# Minibinder design against a DUF2147 protein

The target is a DUF2147 domain-containing protein from Xanthomonadales, possibly one domain of the full protein. Its binding site spans several beta strands and nearby loops, mixing hydrophobic patches with charged side chains. All structures and binding outcomes here come from computation, and none has been measured.

Target sequence: MRSFVLLMFALLLPCGAYAQQASPIGQWRTIDDHSGKPRSIVEVYANADGSLSARILRLLDLSKGANPPCDACRGALHGRPVVGMVIAWGLHADDGGWSGGRILDPDNGKEYAVKFTPVDGGRKLEVRGYVGVPMVGRTQVWQRE

Starting minibinder, 63 residues: MNMFGLFDENGKINLEVFFEQFEKRMKEFLRLKEKGELSPEQEARILKMFEDGLEFIKKELEQ

Folding the sequences together gives this model.
Amino acid sequence: MRSFVLLMFALLLPCGAYAQQASPIGQWRTIDDHSGKPRSIVEVYANADGSLSARILRLLDLSKGANPPCDACRGALHGRPVVGMVIAWGLHADDGGWSGGRILDPDNGKEYAVKFTPVDGGRKLEVRGYVGVPMVGRTQVWQRE
Amino acid sequence: MNMFGLFDENGKINLEVFFEQFEKRMKEFLRLKEKGELSPEQEARILKMFEDGLEFIKKELEQ
Repeated sequence: MRSFVLLMFALLLPCGAYAQQASPIGQWRTIDDHSGKPRSIVEVYANADGSLSARILRLLDLSKGANPPCDACRGALHGRPVVGMVIAWGLHADDGGWSGGRILDPDNGKEYAVKFTPVDGGRKLEVRGYVGVPMVGRTQVWQRE
Repeated sequence: MNMFGLFDENGKINLEVFFEQFEKRMKEFLRLKEKGELSPEQEARILKMFEDGLEFIKKELEQ
């Protein structure tokens, strides 16, 4: 009896931390898929409505400085510093992933439709960006920090 | 180079990346079809996805 109760509590204790398990929420090292080099640290977080957003916490690629302005961005983001910028938004939960979102590339000002899929037990995040229709897309893999 | 490589230096769709991804997905589709792992509804949906992709690229090239 006492051992079964402890096993149940042990299983429930991991559930108490489940917000981070197999979830996009947290800090991610983004990887340039051509060079294999890390580019930035990005934080994925939940909004009050349950959707996910992501913001740049810092750059690891310092070729343009530690916090350059986004000259390629449009509208209100034009000229804004990239550190602290919200670059992804509107992701909502669906079949094993998070979809319906948008992601902005500060280097060229282009936006993509985006899906986040946690993989490798939540140690990696598949980030698929596409333009127009789902066929016109590509996937990056980010590493949990 | 941009985040997903989907745009060239002129801000146009990178056709090399598109056809690379198209081929990859077509190979996976044919593999699943050969193994009998697709329902008729899934097959039709995937074929429409390919058609929509080609139509999108055709429209981009007509600009």

The binder starts with its N-terminal loop across the target's strands, around I103, Y112 and R138. Its two helices meet a hydrophobic target loop that runs from V131 to V136.

Candidate 1. F4→L + F56→L comes out far behind the starting design in the prediction. Binder F4 sits among target residues including I103, Y112, G129 and R138, while F56 in helix 2 covers target V131, G132, V133 and V136. The variant cannot be placed reliably. Leucine may be too small to replace one or both rings.

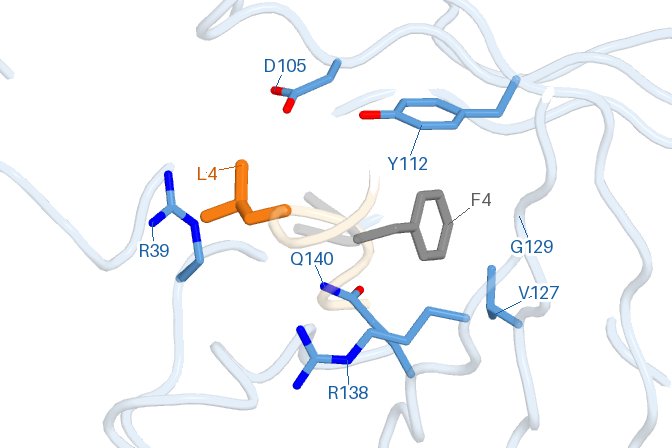
F4→L near target Y112, G129 and R138, with the old side chain gray, the new one orange and target residues blue. In every panel, a dashed line is a polar contact in that particular model; the text follows the consensus of the predictions, so the two can differ.

Candidate 2. L6→F + F7→I falls behind in the prediction. In the binder's loop, L6 touches target Y112 and G137, and F7 lies against target K110, Y112 and V131. No dependable pose emerges. Both swaps stay hydrophobic, which suggests that shape matters at one position or both.

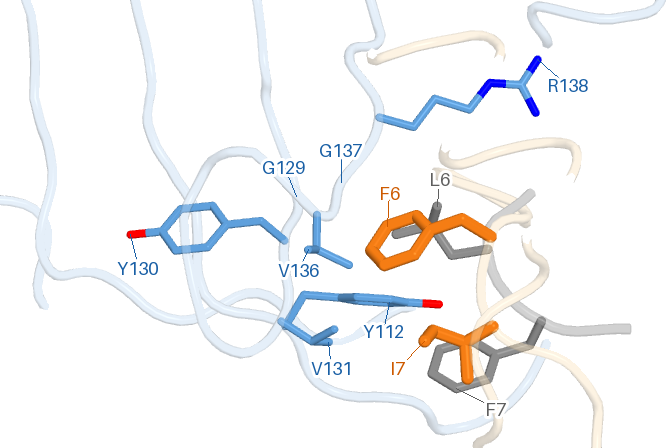
L6→F + F7→I beside target Y112, V131 and G137.

Candidate 3. D52→E comes out about level in the prediction and is not kept. Either acid rests against target V133 from helix 2, so the extra methylene appears to add little.

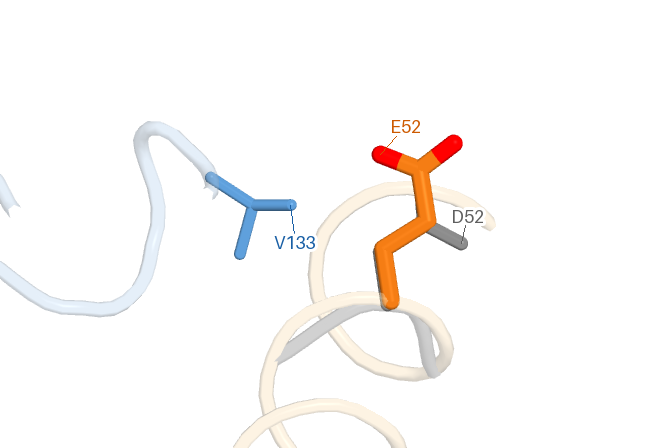
D52→E next to target V133.

Candidate 4. With M3→I + M49→E, the design comes out behind in the prediction. Binder I3 preserves the loop's packing against target I103 and D105 and its backbone hydrogen bonds to target D105 and Q140. In helix 2, E49 only grazes target M135, where M49 made firm contact. Trading that hydrophobic contact for a charge is a plausible cost, though neither swap is tested alone.

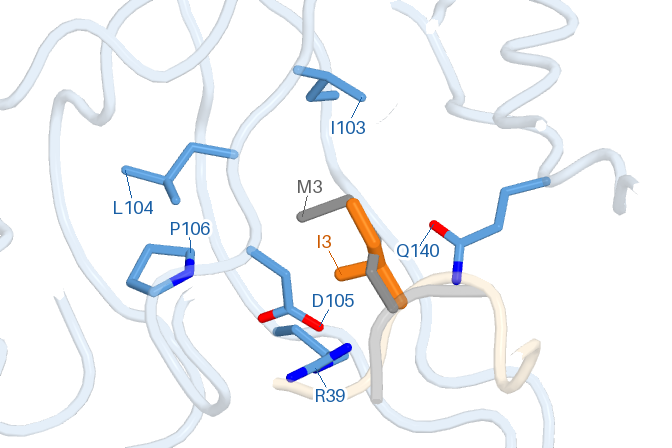
M3→I among target I103, D105 and Q140.

Candidate 5. M3→F + F4→E lands far behind in the prediction. Both original loop residues touch target I103, and the variant has no trustworthy pose. Burying a carboxylate in the pocket that held binder F4 is probably costly, and the bulkier ring at position 3 may contribute.

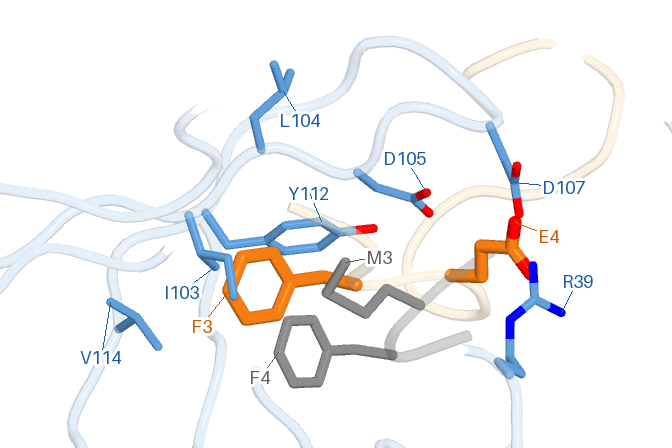
M3→F + F4→E near target I103, D105 and Y112.

Candidate 6. N2→Y comes out ahead in the prediction and becomes the best design so far. Binder N2 only brushes target D105, N108 and Y112, whereas Y2 settles against target D107 and N108. The broad ring likely offers that polar loop more surface. The binder's backbone hydrogen bonds also shift: M1 gains one to target R39, and M3 exchanges target Q140 for Y112.

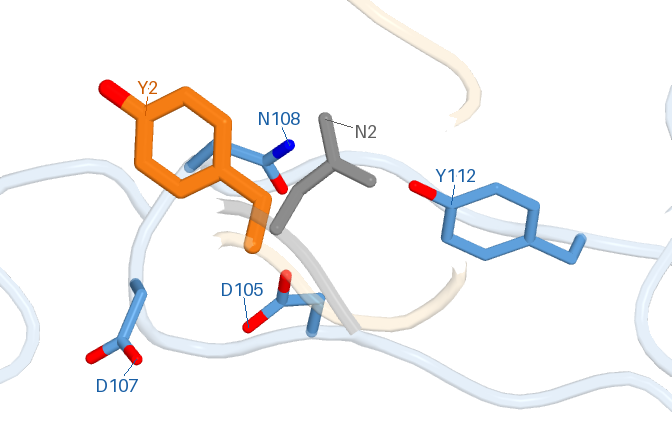
N2→Y beside target D105, D107 and N108.

Candidate 7. E20→Q + F22→W finishes behind the best design so far in the prediction. In helix 1, E20 skims target R138 and F22 presses on target M135, but neither replacement holds a lasting contact. Tryptophan may fit poorly beside the methionine, and removing the acid may weaken an attraction to the arginine.

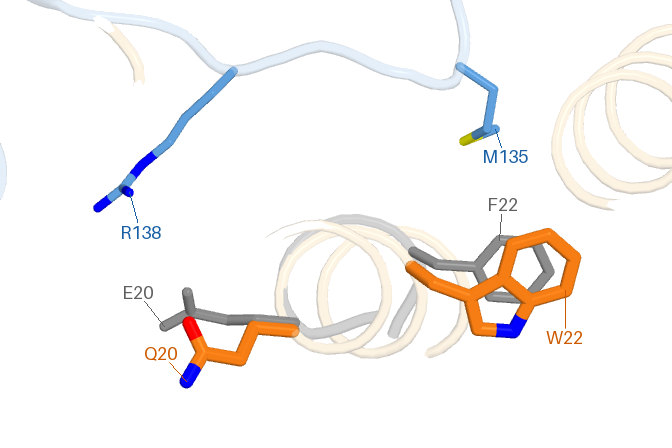
E20→Q + F22→W with target M135 and R138.

Candidate 8. D52→E, now alongside Y2, is again about level in the prediction. Its contact with target V133 is unchanged, and the binder keeps D52.

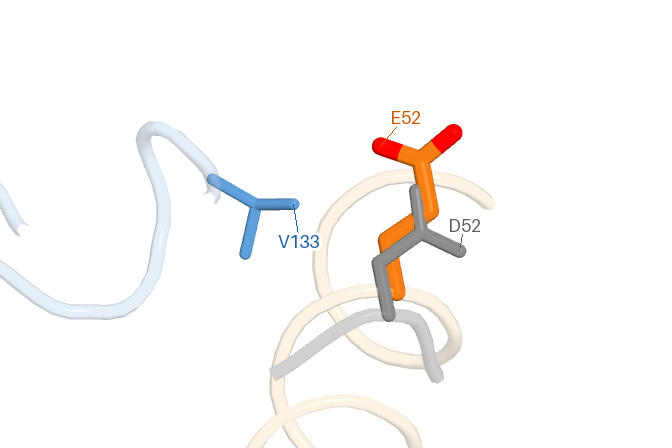
D52→E beside target V133.

Candidate 9. F4→Q drops far behind in the prediction. No reliable pose remains once the binder's ring leaves the pocket around target I103, Y112, G129 and R138. This single swap isolates position 4. Together with the leucine and glutamate variants, it suggests that the pocket wants a large, flat, nonpolar group.

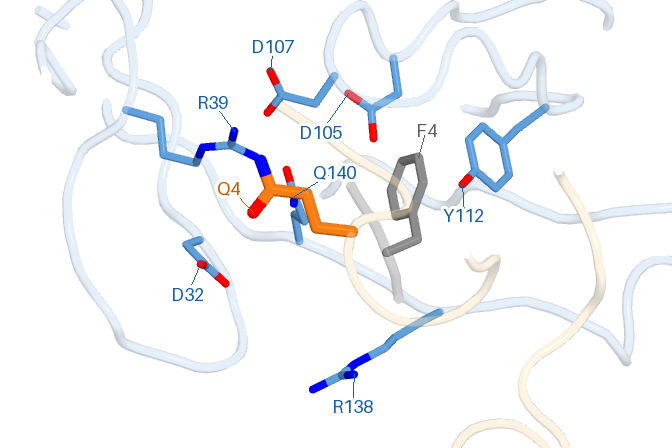
F4→Q near target Y112, R138 and Q140.

Candidate 10. R25→I + R31→W moves ahead in the prediction, and both helix 1 swaps carry forward. Binder R25 touches target M135 but puts a positive charge near target R128. I25 removes that pairing, keeps M135 and reaches M8 on a target helix. Binder W31 just grazes target V5, where R31 had no steady partner. Less repulsion and better packing at position 25 seem the likelier explanation, although the swaps are not separated. Elsewhere, binder L6 gains target Y130, binder K24 meets target F4, and the binder's M3 backbone returns from target Y112 to Q140.

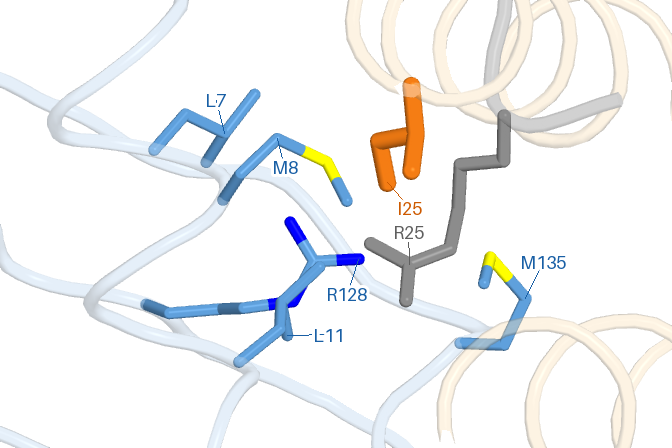
R25→I among target M8, R128 and M135.

Candidate 11. Y2→N + M3→Y comes out far behind in the prediction. Binder N2 keeps a backbone hydrogen bond to target D107 but loses the packing there. Binder Y3 retains its backbone bonds, yet leaves target I103 to touch T30 and hydrogen bond with S40. Undoing candidate 6 probably explains part of the drop, and losing the hydrophobic contact may add to it.

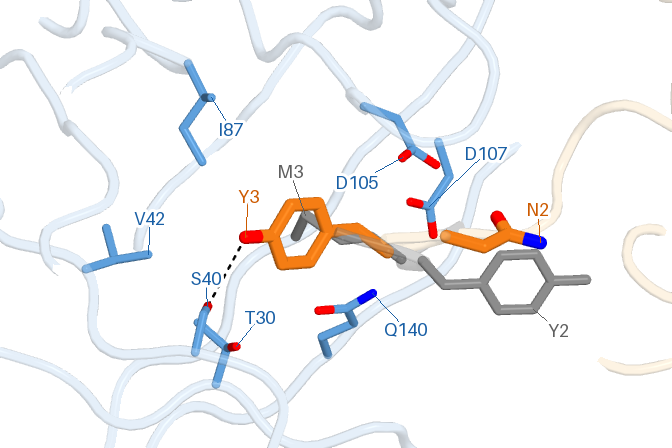
Y2→N + M3→Y near target T30, S40, D107 and Q140.

Candidate 12. L6→P puts the design far behind in the prediction. Binder L6 nestles against target Y112, Y130 and G137, and the proline variant cannot be placed with confidence. Proline has less reach, lacks a backbone NH and restricts the chain, any of which could unsettle this loop.

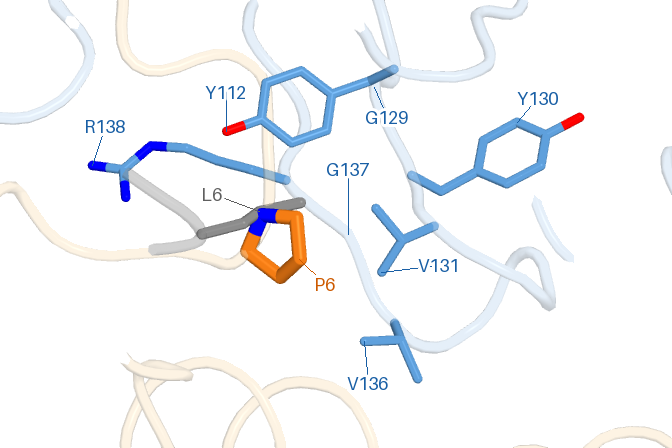
L6→P beside target Y112, Y130 and G137.

Candidate 13. F18→E ends far behind in the prediction. From helix 1, E18 still touches target V136 and adds a hydrogen bond to the backbone of target G137. Binder F22 also gains target V136, while binder K24 loses target F4. These contacts hardly explain so large a drop. Stripping water from a charge beside valine may cost more than the new bond repays.

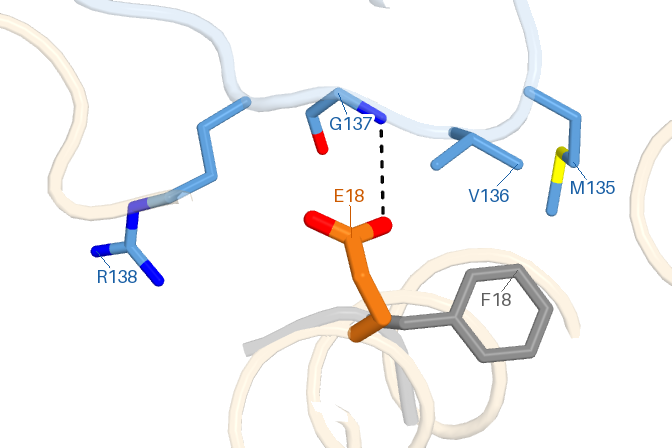
F18→E next to target V136 and G137.

Candidate 14. F4→L + L6→M trails far behind in the prediction. The original loop residues both lean on target Y112, and the variant yields no dependable pose. This fits a need for the ring at position 4, though methionine's share is unknown.

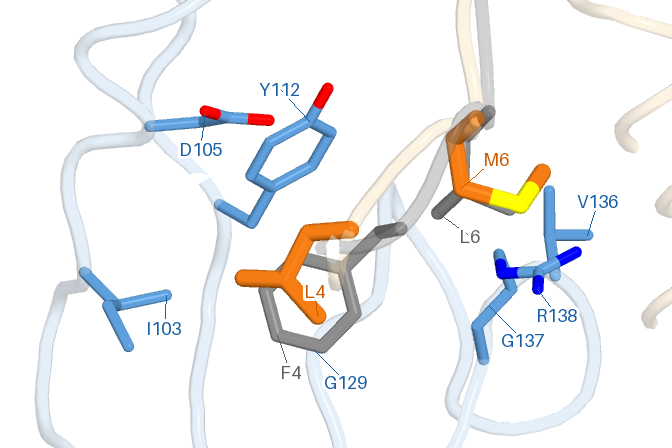
F4→L + L6→M among target I103, Y112 and G137.

Candidate 15. K24→E + I57→L comes out far behind in the prediction. K24 in helix 1 contacts target F4, and I57 in helix 2 contacts target V136. Without a reliable pose, the charge reversal cannot be told apart from the changed branching as a cause.

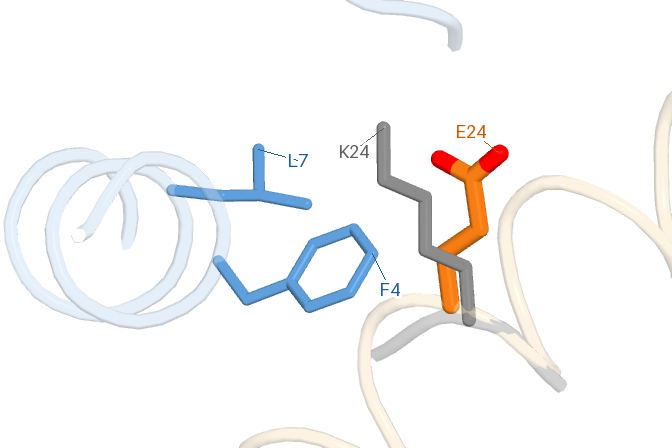
K24→E near target F4 and L7.

Candidate 16. F7→Y + E20→W pulls ahead in the prediction, and both swaps are kept. Binder Y7 holds the same target partners as F7: K110, Y112 and V131. E20 has no stable contact at this stage, whereas W20 lies against target H34 and R138. An indole suits histidine and arginine side chains, so it may supply the gain, but the tyrosine hydroxyl could also help. Binder K24 loses its contact with target F4.

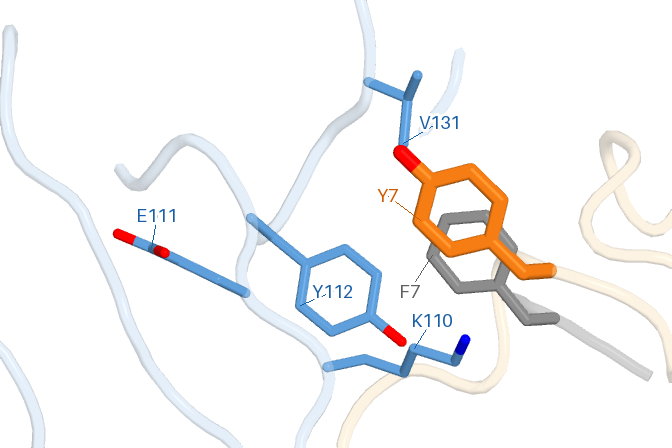
F7→Y beside target K110, Y112 and V131.

Candidate 17. Q21→V falls far behind in the prediction. Binder Q21 reaches from helix 1 to target G137 and R138, and the variant has no convincing placement. Valine is shorter, nonpolar and less suited to a helix, so it may fail to span that gap.

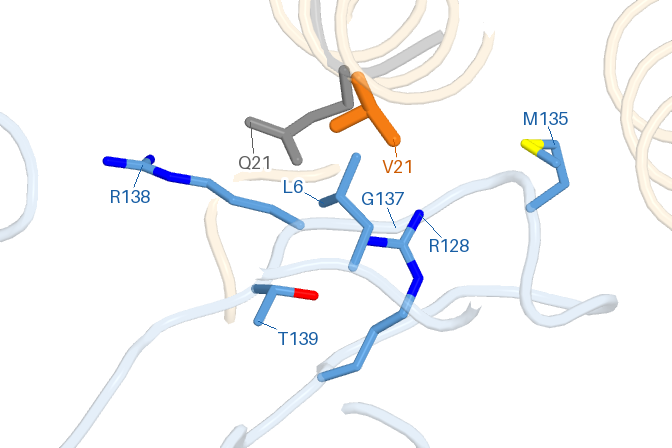
Q21→V near target G137 and R138.

The best design overall is candidate 16, which carries N2→Y + F7→Y + E20→W + R25→I + R31→W and comes out far ahead of the start in the prediction, with a confidently modelled interface.

Final sequence: MYMFGLYDENGKINLEVFFWQFEKIMKEFLWLKEKGELSPEQEARILKMFEDGLEFIKKELEQ

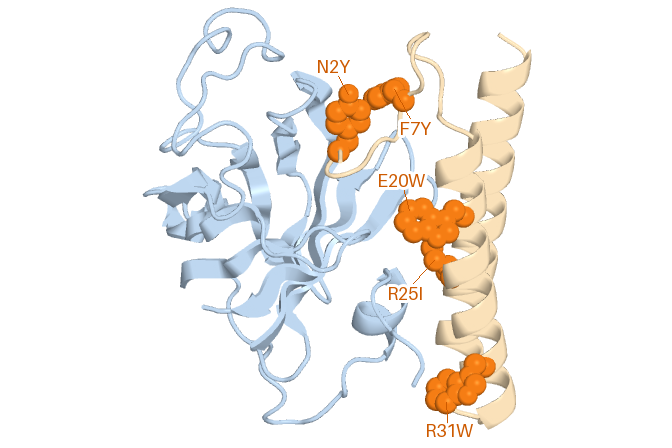
The final complex, with the target pale blue, the binder pale orange and side chains that differ from the start as orange spheres.

The predictions favor a binder loop that lays F4 into the pocket by target I103 and Y112, supported by Y2, M3, L6 and an aromatic ring at position 7. On the helices, they favor hydrophobic F18, F22, I25, F56 and I57 around target M135 and V136, with Q21 and probably W20 beside target R138. Binder position 52 accepts either acid. The clearest things to avoid are a polar replacement for F4, proline at 6, an acid at 18 and valine at 21. Paired swaps also argue, less firmly, against leucine at 4, aromatic rings at 3 and a positive charge near target R128.